Engineer: The target is a UBC core domain-containing protein from Pentapetalae: MLLYLGLMIHHGMEFSEDYPNKPPTVRFVSRMFHPNIYADGSICLDILQNQWSPIYDVAAILTSIQSLLCDPNPNSPANSEAARMFSESKREYNRRVREVVEQSWTAD

The starting minibinder is: MSKKKKRIKEFLEKIADFLESIIEELLQKLRDKGNDLSEEDEEPIQIVLTLGEIITFLKAIIEDIEEEEEN

The two are predicted to dock like this:
């Protein structure tokens, strides 16, 4: 099912003809509740924006994304509600993350 | 922490560690290719992103269990 979801819906990473001069577009396909992820699934991450370099490869991009998932950046709030909860109550934040994931499972 | 919650936490930690090891293996394969990527590499990229979402969910549960215990 996981592979089907990735193959049937769309890519998480799209490369333009200007790549590697411009960063790829990266978007989570599942609904996320995370301080640095916008409602449309796009990611507020400096190397995908102003700090892009053509030297970065896909593995570097993915490594930075994995690090961001684990350690939210308070200086790049894309979801102000998630950012507030993360700083004020990790318990409420973790509960909301679980609810959003559970809702994405039942919405399918 | 009750023994049931402790066992659940340990189980989830093992699952998260396993998924992280899969991600690192996939990342290494992608690193070995550098910029020599093809359409076949779309699937490993998607898998890494999806596993990252799953790990985030598991860690939210683990941290909630840990916050119920003060040790």
């Amino acid at each position: 099912m996981l592979l089907y979801l990735g193959l049937m819906i769309h890519h998480g990473m799209e490369f333009s003809e200007d790549y590697p001069n411009k960063p790829p577009t990266v978007r989570f396909v599942s609904r996320m509740f995370h301080p640095n992820i916008y409602a449309d699934g796009s990611i507020c991450l400096d190397i995908l924006q102003n700090q892009w370099s053509p030297i970065y490869d896909v593995a570097a991009i993915l490594t930075s994304i994995q690090s961001l998932l684990c350690d939210p950046n308070p200086n790049s709030p894309a979801n102000s509600e998630a950012a507030r909860m993360f700083s004020e109550s990790k318990r409420e934040y973790n509960r909301r993350v679980r609810e959003v994931v559970e809702q994405s499972w039942t919405a399918d | 922490m009750s023994k049931k919650k402790k066992r659940i936490k340990e189980f989830l930690e093992k699952i998260a560690d396993f998924l992280e090891s899969i991600i690192e293996e996939l990342l290494q394969k992608l690193r070995d290719k550098g910029n020599d990527l093809s359409e076949e590499d779309e699937e490993p990229i998607q898998i890494v992103l999806t596993l990252g979402e799953i790990i985030t969910f598991l860690k939210a549960i683990i941290e909630d269990i840990e916050e119920e215990e003060e040790n």

Analyst: All structures and binding outcomes here are computed, and none has been checked by experiment.

Engineer: For the first trial, should p.Glu42Met/p.Glu67Tyr be avoided?

Analyst: No, it boosts predicted binding. In the binder's second helix, Glu42 only grazes target His11, whereas Met42 settles against target Met8 and Phe15, plausibly a better match for those greasy side chains. Tyr67 keeps Glu67's contact with target Arg91 but loses Lys90 and a backbone hydrogen bond. Either swap could be responsible. This becomes the parent, the design that further swaps build on.

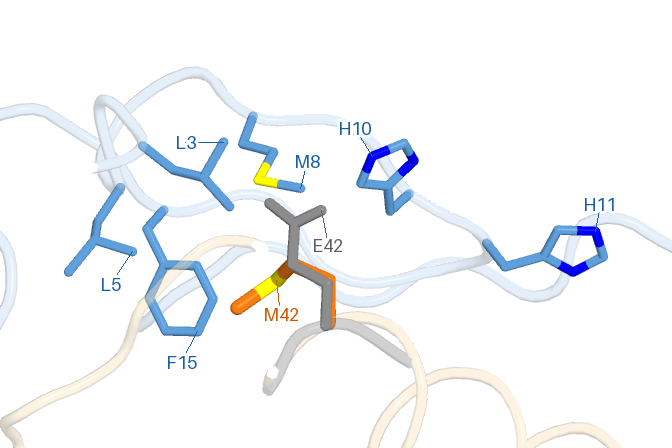
p.Glu42Met near target Met8, His11 and Phe15, with the old side chain gray, the new one orange and target residues blue. Each close-up shows one of several predicted models, with close polar atoms joined by dashes; only those that persist from model to model count as bonds in the text.

Engineer: Is p.Gly34Glu/p.Ala60Gly a good idea or a bad one?

Analyst: A bad one; predicted binding drops, so the parent stays. Binder loop position 34 skims target Asp57 either way. In the second helix, Ala60 rests on target Asn94 and Val97, while glycine hardly reaches Asn94. Binder Leu37 also loses target Phe15. Removing a methyl group and loosening the helix may hurt, as might putting an acid near Asp57.

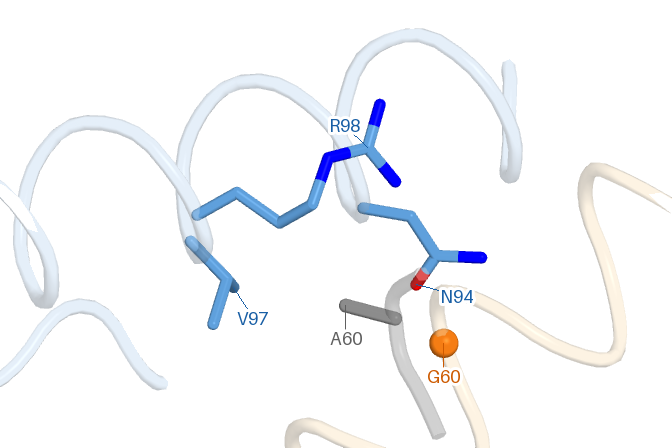
p.Ala60Gly beside target Asn94, Val97 and Arg98.

Engineer: Verdict on p.Glu39Lys/p.Thr56Ala?

Analyst: Neutral in the prediction, and neither is kept. In the second helix, Lys39 gives up a faint contact with target Met8, while Ala56 sits more firmly on target Leu69 than threonine does. Binder Lys59 gains target Cys70, but binder Leu37 and Val48 lose target Phe15 and Gln66 respectively. The gains and losses may cancel.

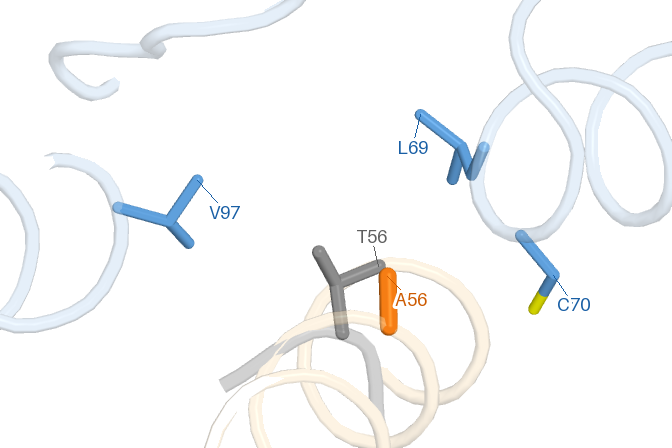
p.Thr56Ala near target Leu69, Cys70 and Val97.

Engineer: Categorise p.Phe57Tyr/p.Asp64Gly: affinity-enhancing, affinity-reducing or affinity-neutral.

Analyst: Affinity-neutral, as modelled, so the parent stands. Tyr57 keeps phenylalanine's seat on target Arg98, Val101, Glu102 and Trp105, and adds a hydrogen bond to Glu102. Further along the binder's second helix, Gly64 forfeits the salt bridge to target Arg91. One might offset the other.

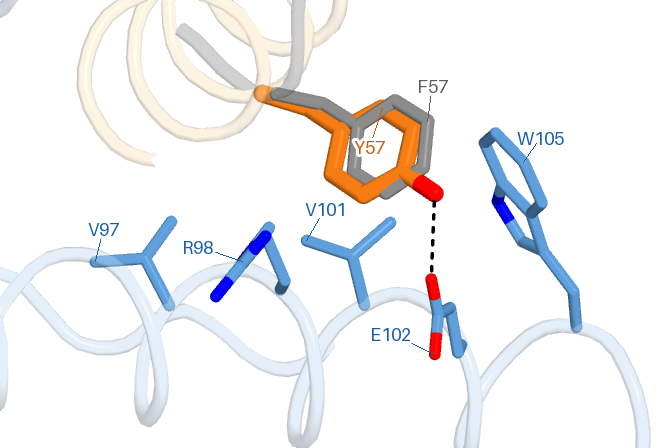
p.Phe57Tyr among target Arg98, Val101, Glu102 and Trp105.

Engineer: Should p.Asn35Ile/p.Glu53Asp be avoided?

Analyst: Yes, predicted binding falls sharply, with no reliable bound arrangement. In the parent, loop residue Asn35 hydrogen-bonds to target Tyr19, which isoleucine's side chain cannot do. Second-helix Glu53 bonds to target Ser30 and lies against Met32, and aspartate may be too short for that. The blame can't be divided, and both are dropped.

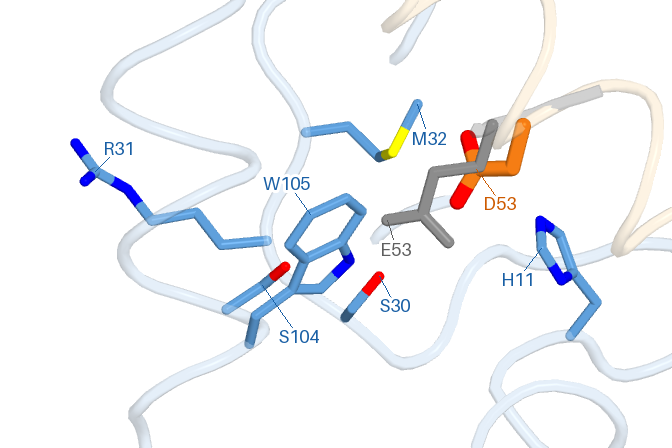
p.Glu53Asp near target Ser30, Arg31 and Met32.

Engineer: p.Leu27Gln/p.Leu37Ile: good idea or bad?

Analyst: Bad; computed affinity declines, and the parent stays. First-helix Leu27 covers target Ala59 and Leu62. Glutamine loses Ala59, though it hydrogen-bonds to target Thr63 and Gln66. In the loop, Ile37 retains leucine's partners, target Phe15 and Val58. Binder Ile45 and Val48 lose target Leu62 and Gln66 respectively, so the new bonds may not repay the disturbed packing.

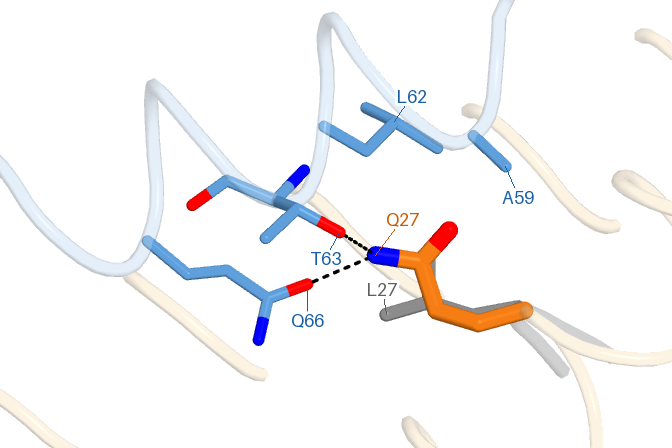
p.Leu27Gln beside target Ala59, Leu62, Thr63 and Gln66.

Engineer: What's the verdict on p.Arg31Glu/p.Leu49Gln?

Analyst: Severely detrimental in the prediction, which finds no convincing complex. Both are discarded. The parent's Arg31, in the first helix, leans on target Ala59. Its Leu49, in the second, fills a hydrophobic patch formed by target Gly12, Val26, Phe28, Leu62 and Ile65. Burying a polar amide there is probably costly, though the charge reversal could contribute.

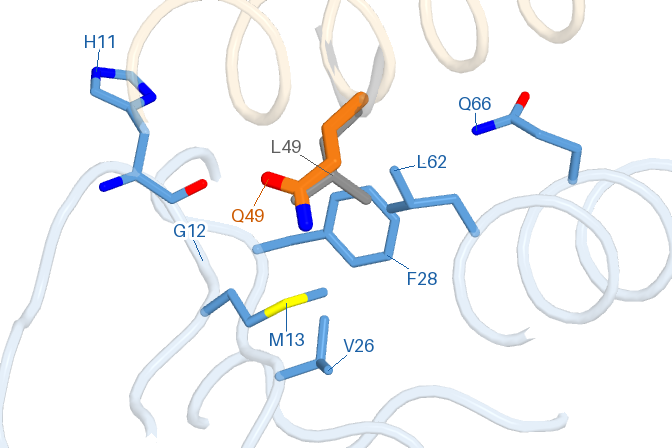
p.Leu49Gln, overlaid on the parent's pose, near target Gly12, Val26, Phe28 and Leu62.

Engineer: How would you categorise p.Gln46Gly/p.Glu63Asp?

Analyst: Affinity-neutral by prediction, so neither carries forward. Gly46 loses glutamine's hydrogen bond and packing with target His11. Asp63 only brushes target Lys90 and Asn94, where glutamate makes a salt bridge and a hydrogen bond. These second-helix polar contacts seem dispensable, perhaps because water competes for them.

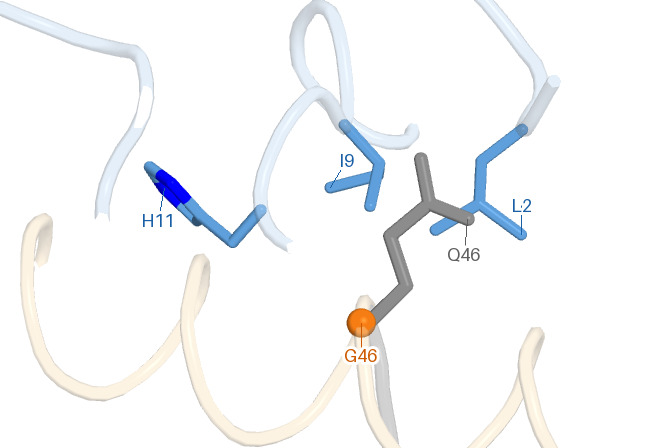
p.Gln46Gly near target Leu2, Ile9 and His11.

Engineer: Should I avoid p.Leu37Lys/p.Glu68Gln?

Analyst: Yes, modelled binding weakens, and the parent stays. In the loop, Lys37 keeps target Phe15 but trades Val58 for Tyr19, while binder Asn35 loses its hydrogen bond to that tyrosine. Near the second helix's end, Gln68 gives up only a glancing contact with target Arg91. A charge on the hydrophobic patch seems the likelier problem.

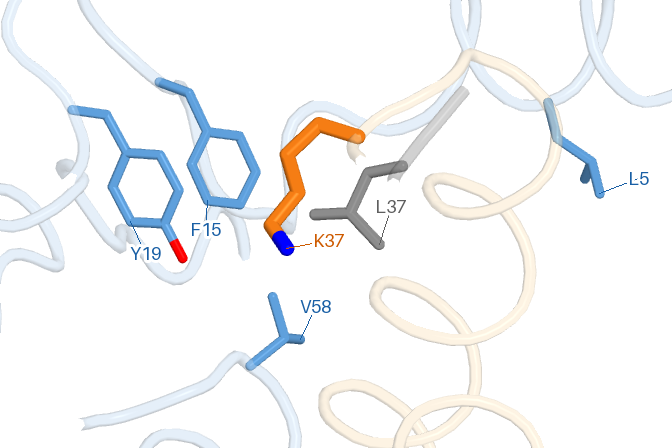
p.Leu37Lys near target Phe15, Tyr19 and Val58.

Engineer: Is p.Leu37Arg/p.Val48Tyr a good idea?

Analyst: A very bad one; predicted binding collapses and no dependable pose emerges, so neither is kept. Arginine again puts a charge where binder Leu37 meets target Phe15 and Val58. Second-helix Val48 fits against target Leu62 and Gln66, where tyrosine may be too bulky. Either could spoil the fit.

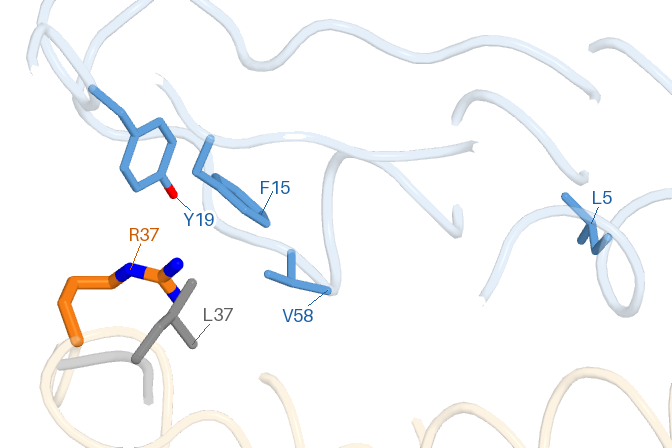
p.Leu37Arg near target Phe15, Tyr19 and Val58.

Engineer: Verdict on p.Phe11Ser/p.Glu53Arg?

Analyst: Beneficial, as predicted, and this is the new parent. First-helix position 11 has no lasting target contact either way. Arg53 replaces glutamate's hydrogen bond to target Ser30 with bonds to target Ser104 and the Arg31 backbone, and lies along Ser30, Met32 and Val101. Binder Thr56 also gains target Leu69. Arginine's reach is a plausible explanation, though that swap isn't tested alone.

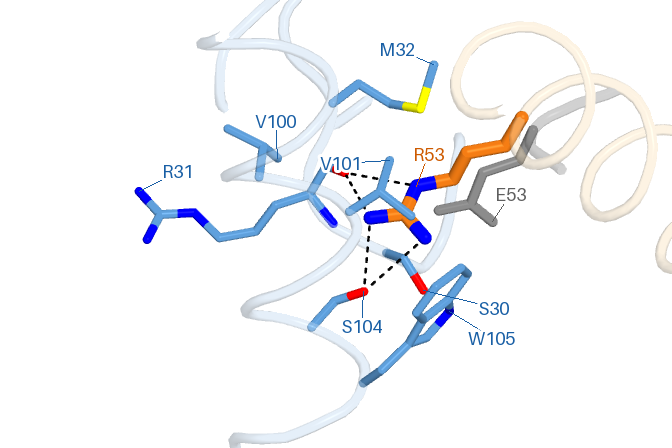
p.Glu53Arg among target Ser30, Arg31, Met32, Val101 and Ser104.

Engineer: Categorise p.Asn35His.

Analyst: Affinity-enhancing in the prediction, and it joins the parent. By now, binder Asn35 only grazes target Tyr19. Histidine hydrogen-bonds to Tyr19 and the target Pro54 backbone, and nestles against target Tyr19, Pro20 and Asp57. This lone swap earns the credit, probably because its ring supplies both a packing surface and polar atoms.

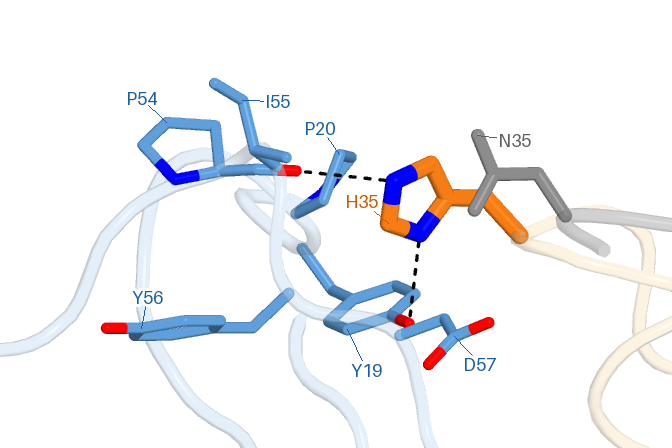
p.Asn35His among target Tyr19, Pro20, Pro54 and Asp57.

Engineer: Should p.Gly52Leu/p.Thr56Leu be avoided?

Analyst: No, it raises predicted affinity, and both enter the parent. Gly52 scarcely reaches target Gln66 and Leu69, whereas Leu52 presses on Gln66. Position 56 shifts from target Leu69 to Val97. Binder Val48 loses its backbone bond to Gln66, and binder Leu49 loses target Ile65. Presumably the leucines compensate by filling space and favoring the second helix's fold.

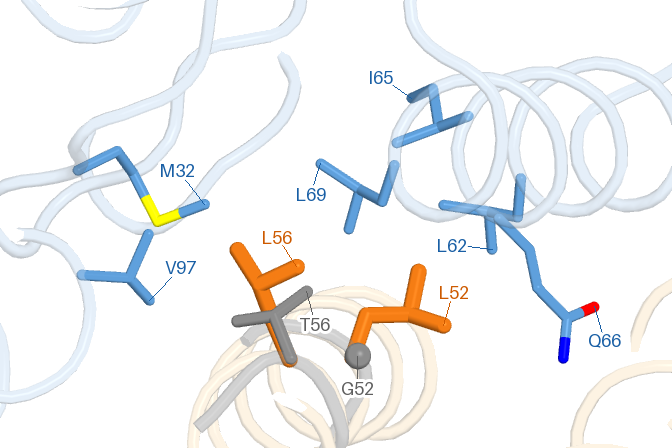
p.Gly52Leu/p.Thr56Leu near target Gln66, Leu69 and Val97.

Engineer: Good idea or bad: p.Arg31Lys/p.Tyr67Glu?

Analyst: Bad; predicted binding drops, so the parent holds. Binder Lys31 only skims target Asp57 and Ala59, while arginine rests firmly on Ala59. Binder Glu67 still lies against target Arg91, but without tyrosine's broad ring. Lost packing at either site might outweigh binder Gln46's new contact with target Ile9.

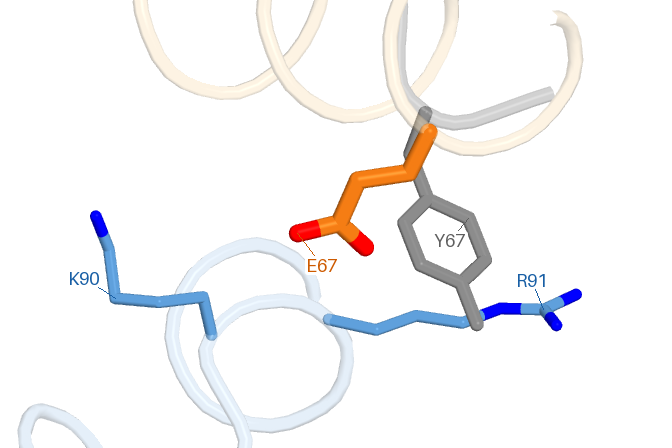
p.Tyr67Glu beside target Lys90 and Arg91.

Engineer: Your verdict on p.Lys59Arg?

Analyst: Neutral, as computed, and it isn't kept. Second-helix Lys59 just brushes target Cys70, and arginine finds no stable partner, so this position seems to contribute little.

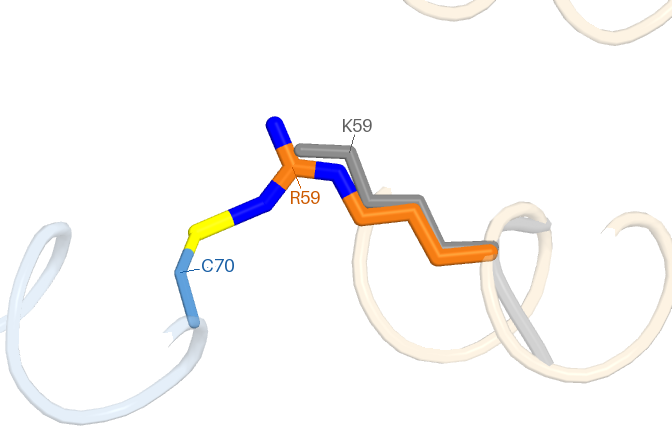
p.Lys59Arg near target Cys70.

Engineer: Which category fits p.Leu49Gln alone?

Analyst: Strongly affinity-reducing in the prediction, so the parent keeps leucine. Glutamine hydrogen-bonds to the target His11 backbone but abandons target Gly12, Val26, Phe28 and Leu62. Other binder residues shift, with Arg53, for instance, gaining target Phe28 and losing Val101. This swap is damaging by itself, probably because one hydrogen bond cannot replace buried hydrophobic packing.

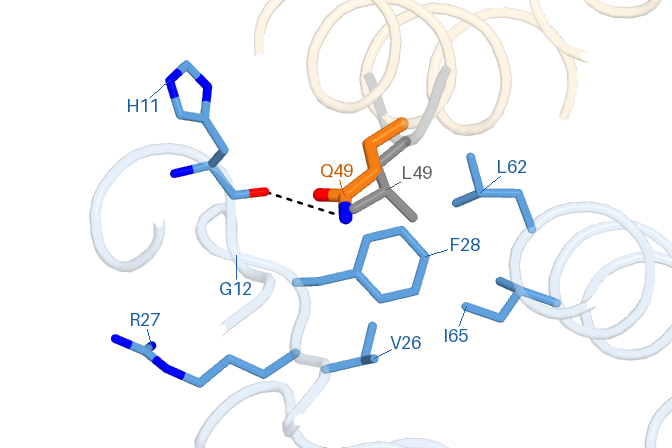
p.Leu49Gln near target His11, Gly12, Val26, Phe28 and Leu62.

Engineer: Should p.Glu39Lys alone be avoided?

Analyst: Not necessarily; it's predicted to be neutral, and the parent is unchanged. Binder Glu39 hardly meets target Leu5, and lysine makes no lasting contact. Either charge seems tolerable at this edge.

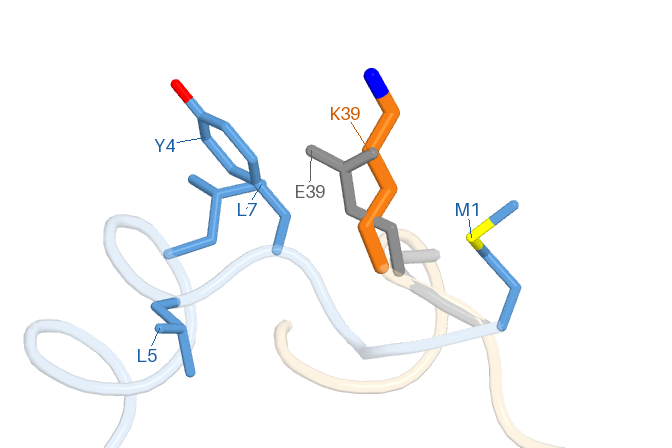
p.Glu39Lys near target Met1, Tyr4, Leu5 and Leu7.

Engineer: p.Leu27Phe/p.Gly34Ala: good idea or bad?

Analyst: Very bad; predicted affinity falls steeply, and both are dropped. Binder Phe27 keeps target Leu62 but trades Ala59 for Thr63. In the loop, Ala34 still skims target Asp57 but no longer Tyr19. These modest changes don't explain so large a fall. The ring may fit poorly, or the loop may need glycine's flexibility.

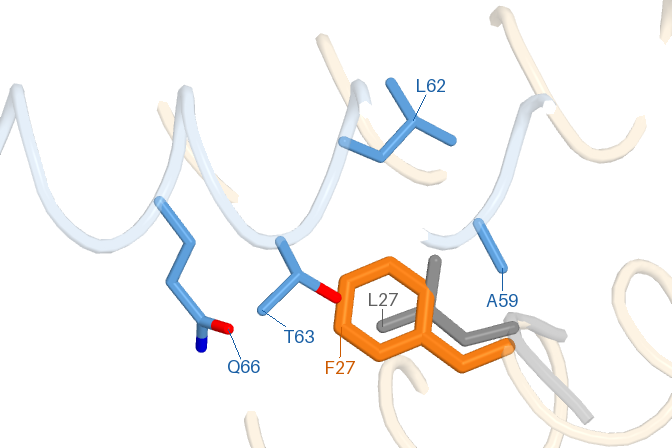
p.Leu27Phe beside target Ala59, Leu62, Thr63 and Gln66.

Engineer: Which design is best overall?

Analyst: The one carrying p.Phe11Ser/p.Asn35His/p.Glu42Met/p.Gly52Leu/p.Glu53Arg/p.Thr56Leu/p.Glu67Tyr. It is predicted to bind far better than the start, with a confidently modelled interface.

Its sequence is: MSKKKKRIKESLEKIADFLESIIEELLQKLRDKGHDLSEEDMEPIQIVLTLLRIILFLKAIIEDIEYEEEN

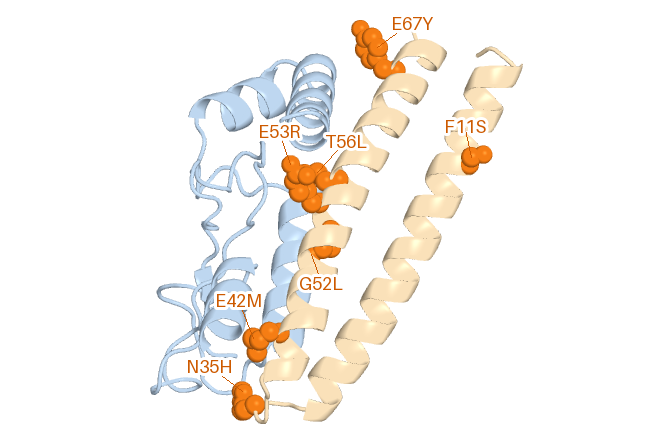
The final complex, with the target pale blue, the binder pale orange and side chains that differ from the start as orange spheres.

Engineer: What does this target want from a binder?

Analyst: The predictions favor a hydrophobic center, above all binder Leu49 against target Val26, Phe28 and Leu62. Around it, binder Leu27 and Val48 cover target Leu62, while binder Leu37, Met42 and Ile45 gather on target Phe15. They also favor histidine at binder position 35, packing and hydrogen-bonding at target Tyr19. Only positions 35 and 49 have their importance shown by single swaps.

Along the second helix, the favored design has leucines at 52 and 56, a long arginine at 53 reaching target Ser104, an aromatic at 57 against target Trp105, alanine at 60, and tyrosine at 67 on target Arg91. Binder positions 39, 46, 59 and 63 look tolerant.

The predictions argue against trading binder Leu49 for a polar residue. On the weaker evidence of paired swaps, they also discourage charge at 37, glutamine or phenylalanine at 27, bulk at 48, glycine at 60, and replacing Arg31 or Gly34.